Researcher: The target is a JAB domain-containing protein: MRGSSVSPVLHHPDEVSGDITGGHLESPAVKETIAGLAQRGSWEDLWRVAHSMSREVSVLFDSEGSIWVDVGTAGQVRLAPPQGARIPFRLWVHTHPWDAYWSETDLGTLAAYSRILESALVLGHDHMKRARRLGASDTEALAGDGPLSNWSSEPCLPYGAITGGGGGR

The starting binder is a nanobody, numbered sequentially along its chain: QVQLVESGGGLVQAGGSLRLSCAASGSDSFVDILGWYRQAPGKERELVAAINELIGLTYYADSVKGRFTISRDNAKNTVYLQMNSLKPEDTAVYYCAAGLNMDRFDYWGQGTQVTVSS

This is the structural model for those sequences.
């Protein structure tokens, strides 16, 4: 059976929470809602869905804009490209249980996929981290040599506004 | 900080075409999406089209689907809105906007007037 992408469809919160409470963490309603949140870039809400499931979640955007969703364990989800996903991958998003940082496993993934992955996000409870393939940028790299030298070292990106003169959200 | 400067607005007859440009300068780690909003007098500002640069996906309001096309020239750091088959209902001030995602736009241009006459 060939793999298929997930339709980005936001389902009613009651249906999603009902499936999660019922243990149906890979139902169409759950996975389609995750894809829909990812399509909108609603990263904080995506993290909250994963958190409510007590699972790490992976979302992959392929070269044609198709969205692929994997539900991992409470403490791990891997980038596991399905056979149907088209390279290069535009973005790989995954959630952490709480804090967003590049774990040793995450750095291994960025190194292994440095030729076919263009960007990555790791989501935490109140911020995310991003890595992008370096071009003619003046951004620091994750490492001085090797495959990680192709990836940007970027600051934390809080979901709420950072303002010099006002409140955040 | 990011500055956004729109251009290309003007007066056009119904059925005509117009192309808006938005030149972006500066930088902010919180900018992954660029888009166009519009506001007609007495109405709320509404999203018209957006492009998420990290994902590479585009979004359109239902009222403009099939008529408007958003695009980007990375070399010029410029976002375009090609507006075809214009209707009087498209008359508005068009604003370029930039931010983190569809739920958060922190930077706004000054606006450019588009007027579509019958």

How does it sit?

Modeller: Its CDR1 loop pairs D32 with target R130 and lays F30 against L157, P158 and I162. In CDR2, L54 nestles among target L91, L121, R130 and R132, while I55 meets W43 and F61. CDR3 runs along target R40, G41 and S42, with D103 forming a salt bridge to R40. All structures and binding effects here are computed, and none has been tested experimentally.

Researcher: Each round mutates the binder. Any predicted binding penalty from R104->E?

Modeller: Yes, a penalty. R104 hydrogen-bonds to the backbone of target P158, Y159 and G160. Glutamate cannot donate such bonds and finds no stable partner, and the pose shifts. The starting design remains the current lead.

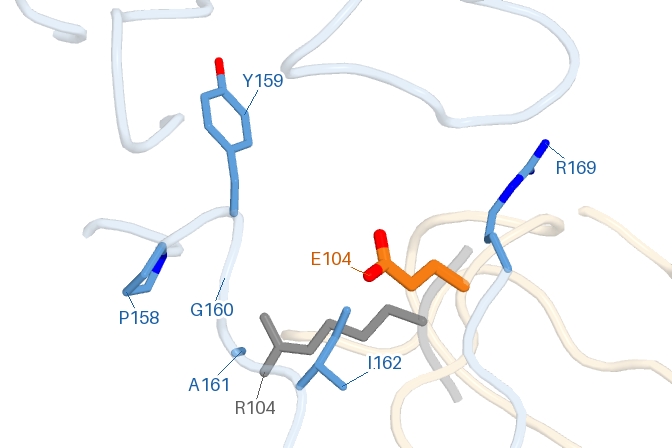
R104->E beside target P158 to I162, with the old side chain gray, the new one orange and target residues blue. Dashes in these pictures mark polar contacts in a single prediction; some don't hold up in repeat predictions, and the text doesn't count them.

Researcher: Is L100->G predicted to be deleterious to binding?

Modeller: Yes, severely. L100 rests against target M128, and with glycine the binder cannot be placed reliably. Losing that hydrophobic contact and loosening CDR3 may both contribute.

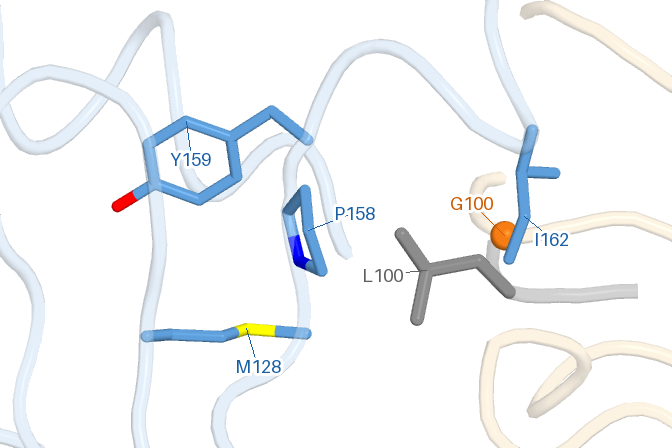
L100->G near target M128, P158, Y159 and I162.

Researcher: How does N101->H alter recognition of the target?

Modeller: Predicted recognition worsens sharply. N101 in CDR3 hydrogen-bonds to the backbone of target G41. The variant has no dependable pose, perhaps because a ring is too bulky so close to that backbone.

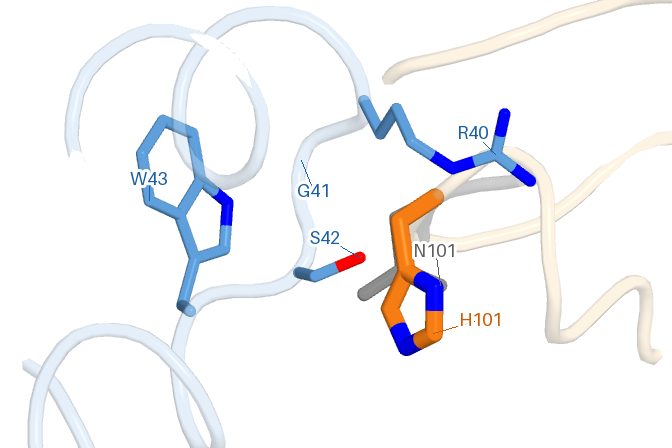
N101->H beside target R40, G41, S42 and W43.

Researcher: Would the binder be expected to bind better or worse after L54->K?

Modeller: Much worse, apparently, and its placement becomes uncertain. Leucine suits the nonpolar surface of target L91 and L121, whereas lysine would bring a positive charge next to R130 and R132, a likely repulsion.

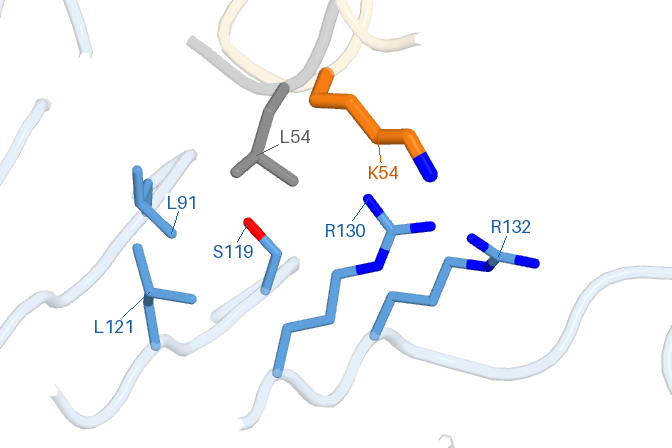
L54->K among target L91, L121, R130 and R132.

Researcher: I wonder how F30->V/I55->W/R104->F affects recognition.

Modeller: It suffers greatly in the prediction, with no trustworthy pose. Together these shrink the side chain against target L157, add bulk beside W43 and F61, and remove the arginine that bonds to the target backbone. Their separate effects cannot be told apart.

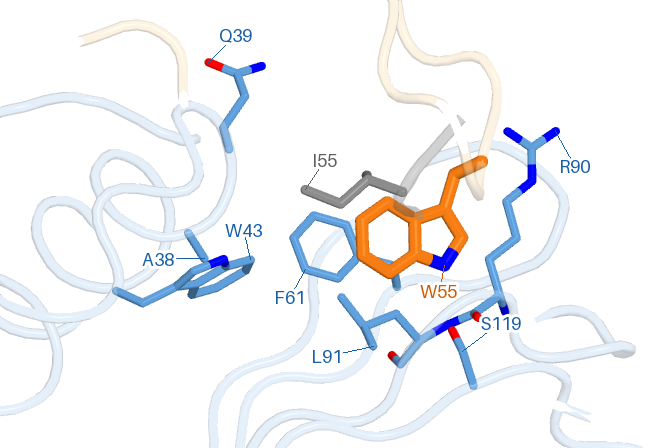
I55->W near target W43, F61 and L91, with the variant laid onto the earlier design's pose.

Researcher: How should D106->N rank against the current lead in predicted binding?

Modeller: Far below it, with no convincing placement. D106 in CDR3 only grazes target A161, so the contacts don't explain this.

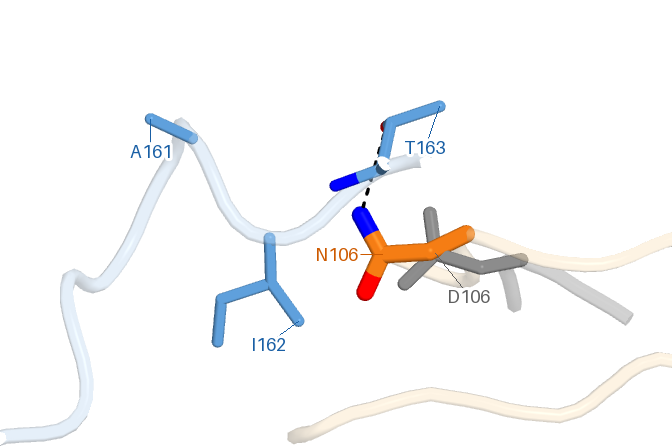
D106->N near target A161, I162 and T163.

Researcher: Any predicted penalty from M102->L?

Modeller: None; it's a bonus, and this becomes the current lead. Like methionine, leucine lies against target R40, but now their backbones also share a hydrogen bond. The branched, less flexible side chain may seat CDR3 better. Binder L57 also gains contact with target Q39.

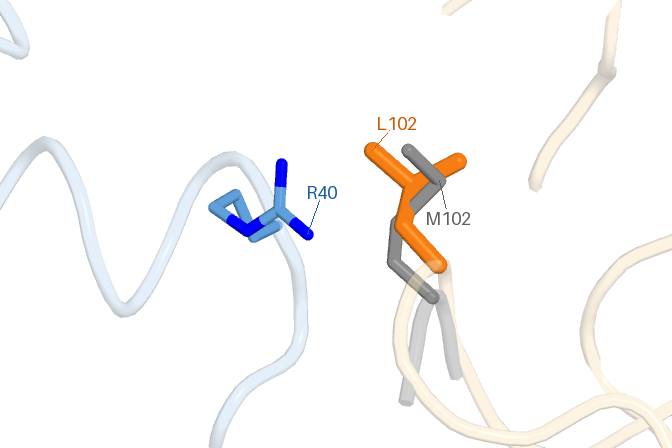
M102->L against target R40.

Researcher: Is F30->W deleterious to binding?

Modeller: No, it is predicted to be neutral. Tryptophan keeps target L157 and trades P158 and I162 for C156, while binder R104 stops resting against G160. Either aromatic ring seems acceptable, and the current lead keeps F30.

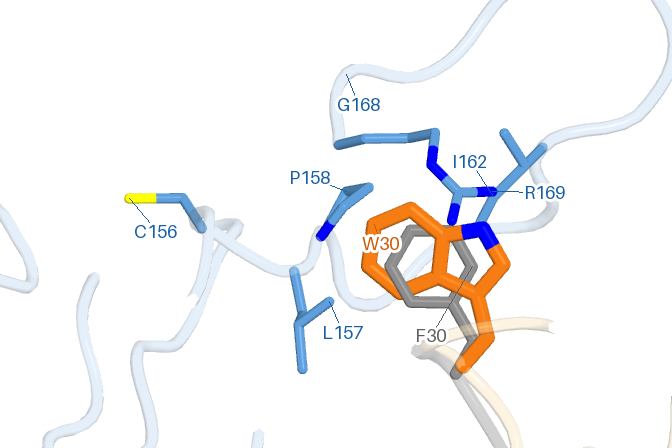
F30->W near target C156, L157, P158 and I162.

Researcher: How does D32->A alter recognition?

Modeller: Modelled recognition worsens greatly. The salt bridge to target R130 disappears, and alanine merely brushes I162. The pose shifts, binder S29 loses its hydrogen bond to R130, and L54 leaves L91 and L121. The charge pair appears to hold its neighbours in place too.

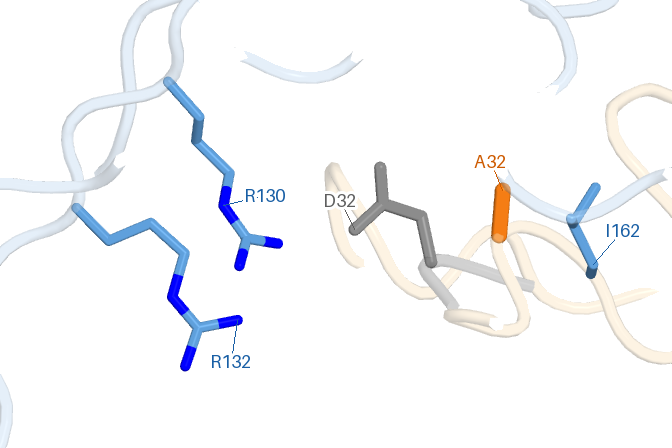
D32->A near target R130, R132 and I162.

Researcher: Would binding be better or worse after L57->H?

Modeller: Much worse, the prediction says. In CDR2, histidine keeps leucine's contacts with target Q39 and F61, reaches I67, and adds hydrogen bonds to Q39 and the G65 backbone. But binder L54 loses L121, R130 and R132, which may outweigh those gains.

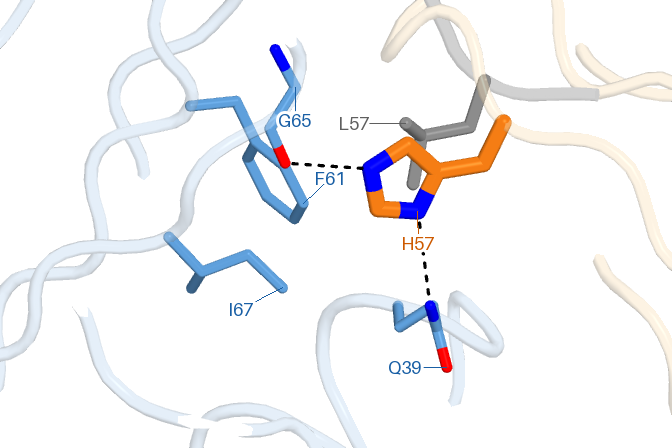
L57->H near target Q39, F61, G65 and I67.

Researcher: Could you help me understand the effect of G56->Q on recognition?

Modeller: Predicted recognition improves, and Q56 joins L102 in the current lead. Glycine hardly meets target R90. Glutamine lies along it, makes a backbone hydrogen bond with it, and hydrogen-bonds to E118. A neutral amide plausibly suits this pair of opposite charges, although binder L57 loses F61 and Y59 no longer rests against Q39.

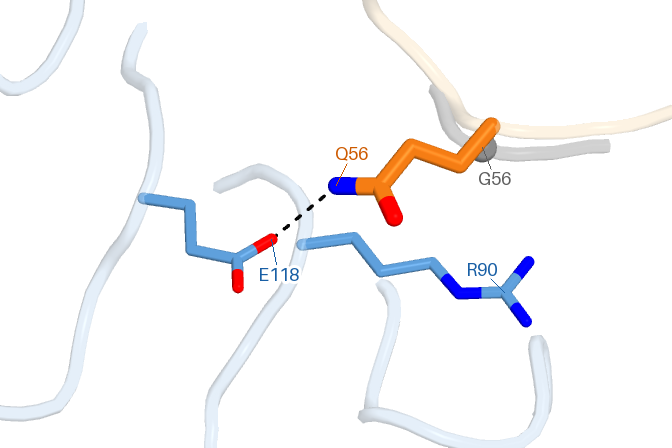
G56->Q beside target R90 and E118.

Researcher: How should Q56->L rank against the current lead?

Modeller: Far below it in predicted binding. Leucine still touches target R90, but the hydrogen bonds to R90 and E118 vanish. The pose shifts, and binder Y59 loses its bond to the Q39 backbone. Filling the space seems insufficient without a polar group.

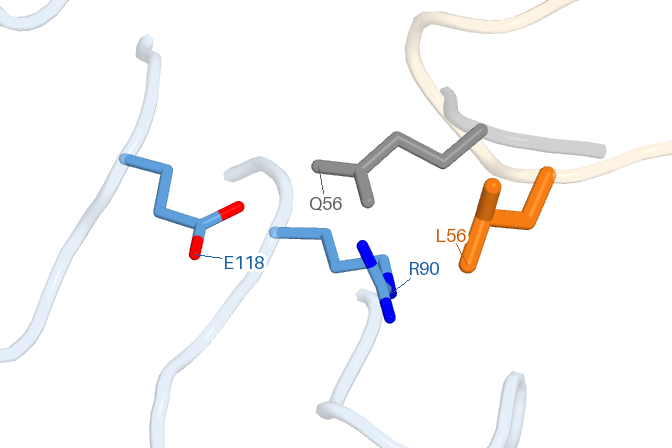
Q56->L beside target R90 and E118.

Researcher: Any predicted penalty from R104->A?

Modeller: Yes, a large one. Alanine cannot replace arginine's hydrogen bonds to the backbone of target Y159 and G160. The pose shifts, binder N101 loses its bond to G41, and I55 moves from W43 towards Q39, R90 and L91.

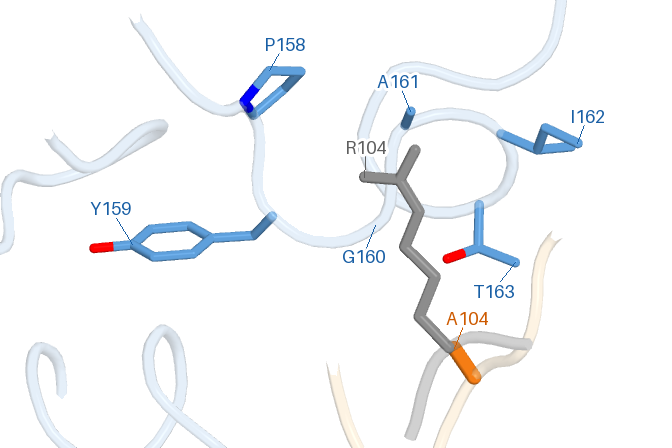
R104->A beside target P158 to T163.

Researcher: Is L57->H/R104->D/F105->L deleterious to binding?

Modeller: No; it is predicted to be advantageous, and all three mutations enter the current lead. H57 touches target Q39 as leucine did. D104 gives up arginine's bonds to the target backbone, and position 105 has no lasting target contact before or after. Binder I55 exchanges W43 for Q39, L91 and a backbone hydrogen bond to R90, while N101 and D103 lose their bonds to G41 and S42, respectively.

Much of that also happens with R104->A, so the contacts don't explain the gain, and no single mutation can be credited. L57->H alone fares badly in an earlier design, which suggests that context matters.

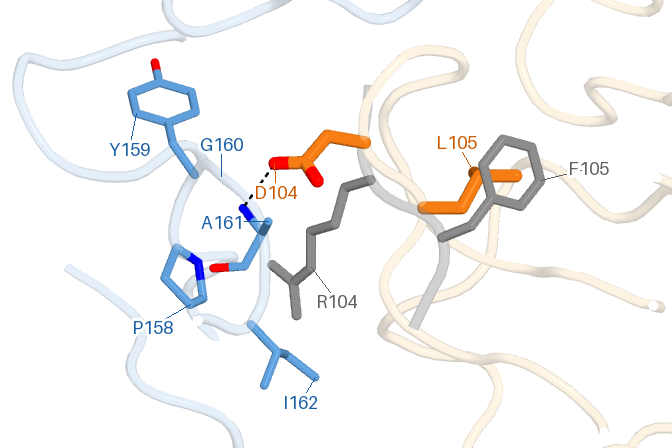
R104->D/F105->L near target P158 to I162.

Researcher: How does I55->R alter recognition?

Modeller: Predicted recognition worsens drastically, and no reliable pose emerges. Isoleucine sits against target Q39, F61 and L91, a largely nonpolar patch near R90 that probably suits a long, positive side chain poorly.

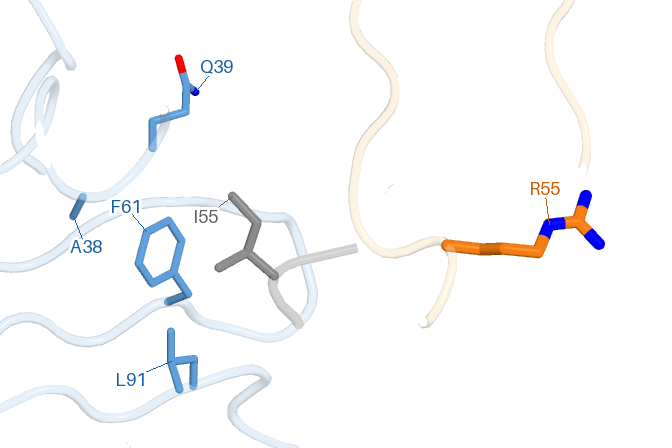
I55->R near target Q39, F61 and L91, with the variant laid onto the earlier design's pose.

Researcher: Would binding be better or worse after D104->Y?

Modeller: Much worse, as modelled. Tyrosine reaches target G160, where aspartate has no steady partner, but the pose shifts. Some earlier contacts return, while the binder loses the hydrogen bonds from I55 to R90, N101 to S42 and L102 to R40. The new contact may come at the expense of the overall fit.

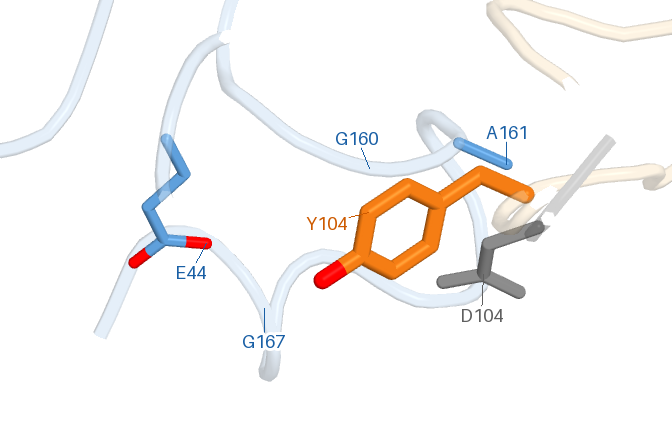
D104->Y near target E44, G160 and A161.

Researcher: I wonder what Q56->E does to recognition.

Modeller: Predicted recognition suffers, so Q56 stays. Glutamate keeps the contacts with target R90 and adds a salt bridge, but the hydrogen bond to E118 gives way to two negative charges close together. That repulsion probably outweighs the bridge.

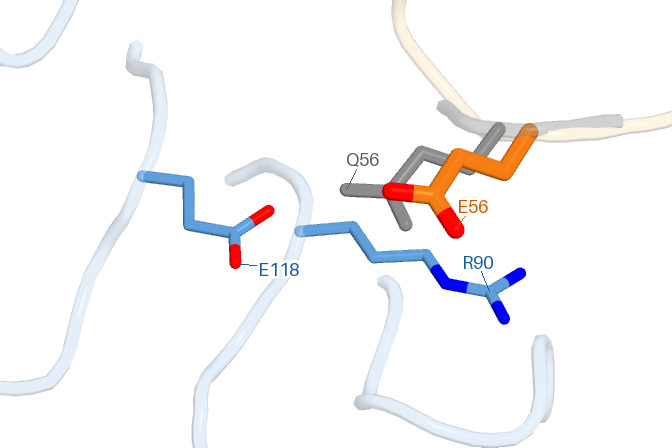
Q56->E beside target R90 and E118.

Researcher: Which design is best overall?

Modeller: The one carrying G56->Q/L57->H/M102->L/R104->D/F105->L. It is predicted to bind far better than the start, with a confidently modelled interface: QVQLVESGGGLVQAGGSLRLSCAASGSDSFVDILGWYRQAPGKERELVAAINELIQHTYYADSVKGRFTISRDNAKNTVYLQMNSLKPEDTAVYYCAAGLNLDDLDYWGQGTQVTVSS

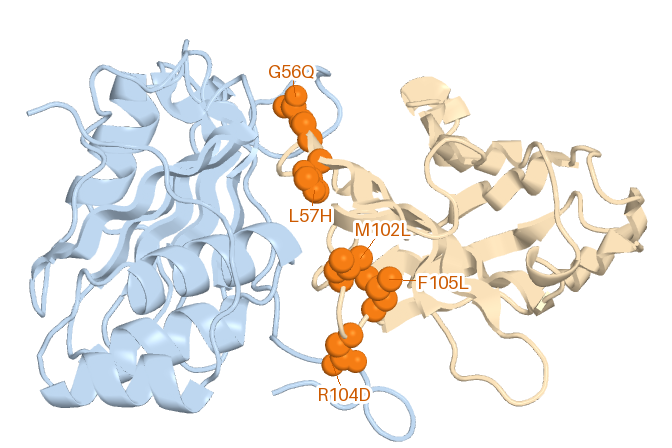
The final complex, with the target pale blue, the binder pale orange and side chains that differ from the start as orange spheres.

Researcher: What does this target want from a binder?

Modeller: The predictions favor hydrophobic side chains at binder positions 54, 55 and 100: leucine against target L91 and L121, isoleucine against F61 and L91, and leucine against M128. Either phenylalanine or tryptophan serves at 30, beside L157. Aspartates at 32 and 103 pair with target R130 and R40, though only D32 is tested by mutation. Neutral amides are favored at 56, spanning R90 and E118, and at 101, beside G41 and S42, with leucine at 102 along R40.

They disfavor positive charge at 54 or 55, leucine or glutamate at 56, histidine at 101, removing the side chain at 100, and asparagine at 106. Positions 57 and 104 appear to depend on context: every lone mutation tried there lowers predicted binding, and H57 and D104 are favored only in the combination with L105.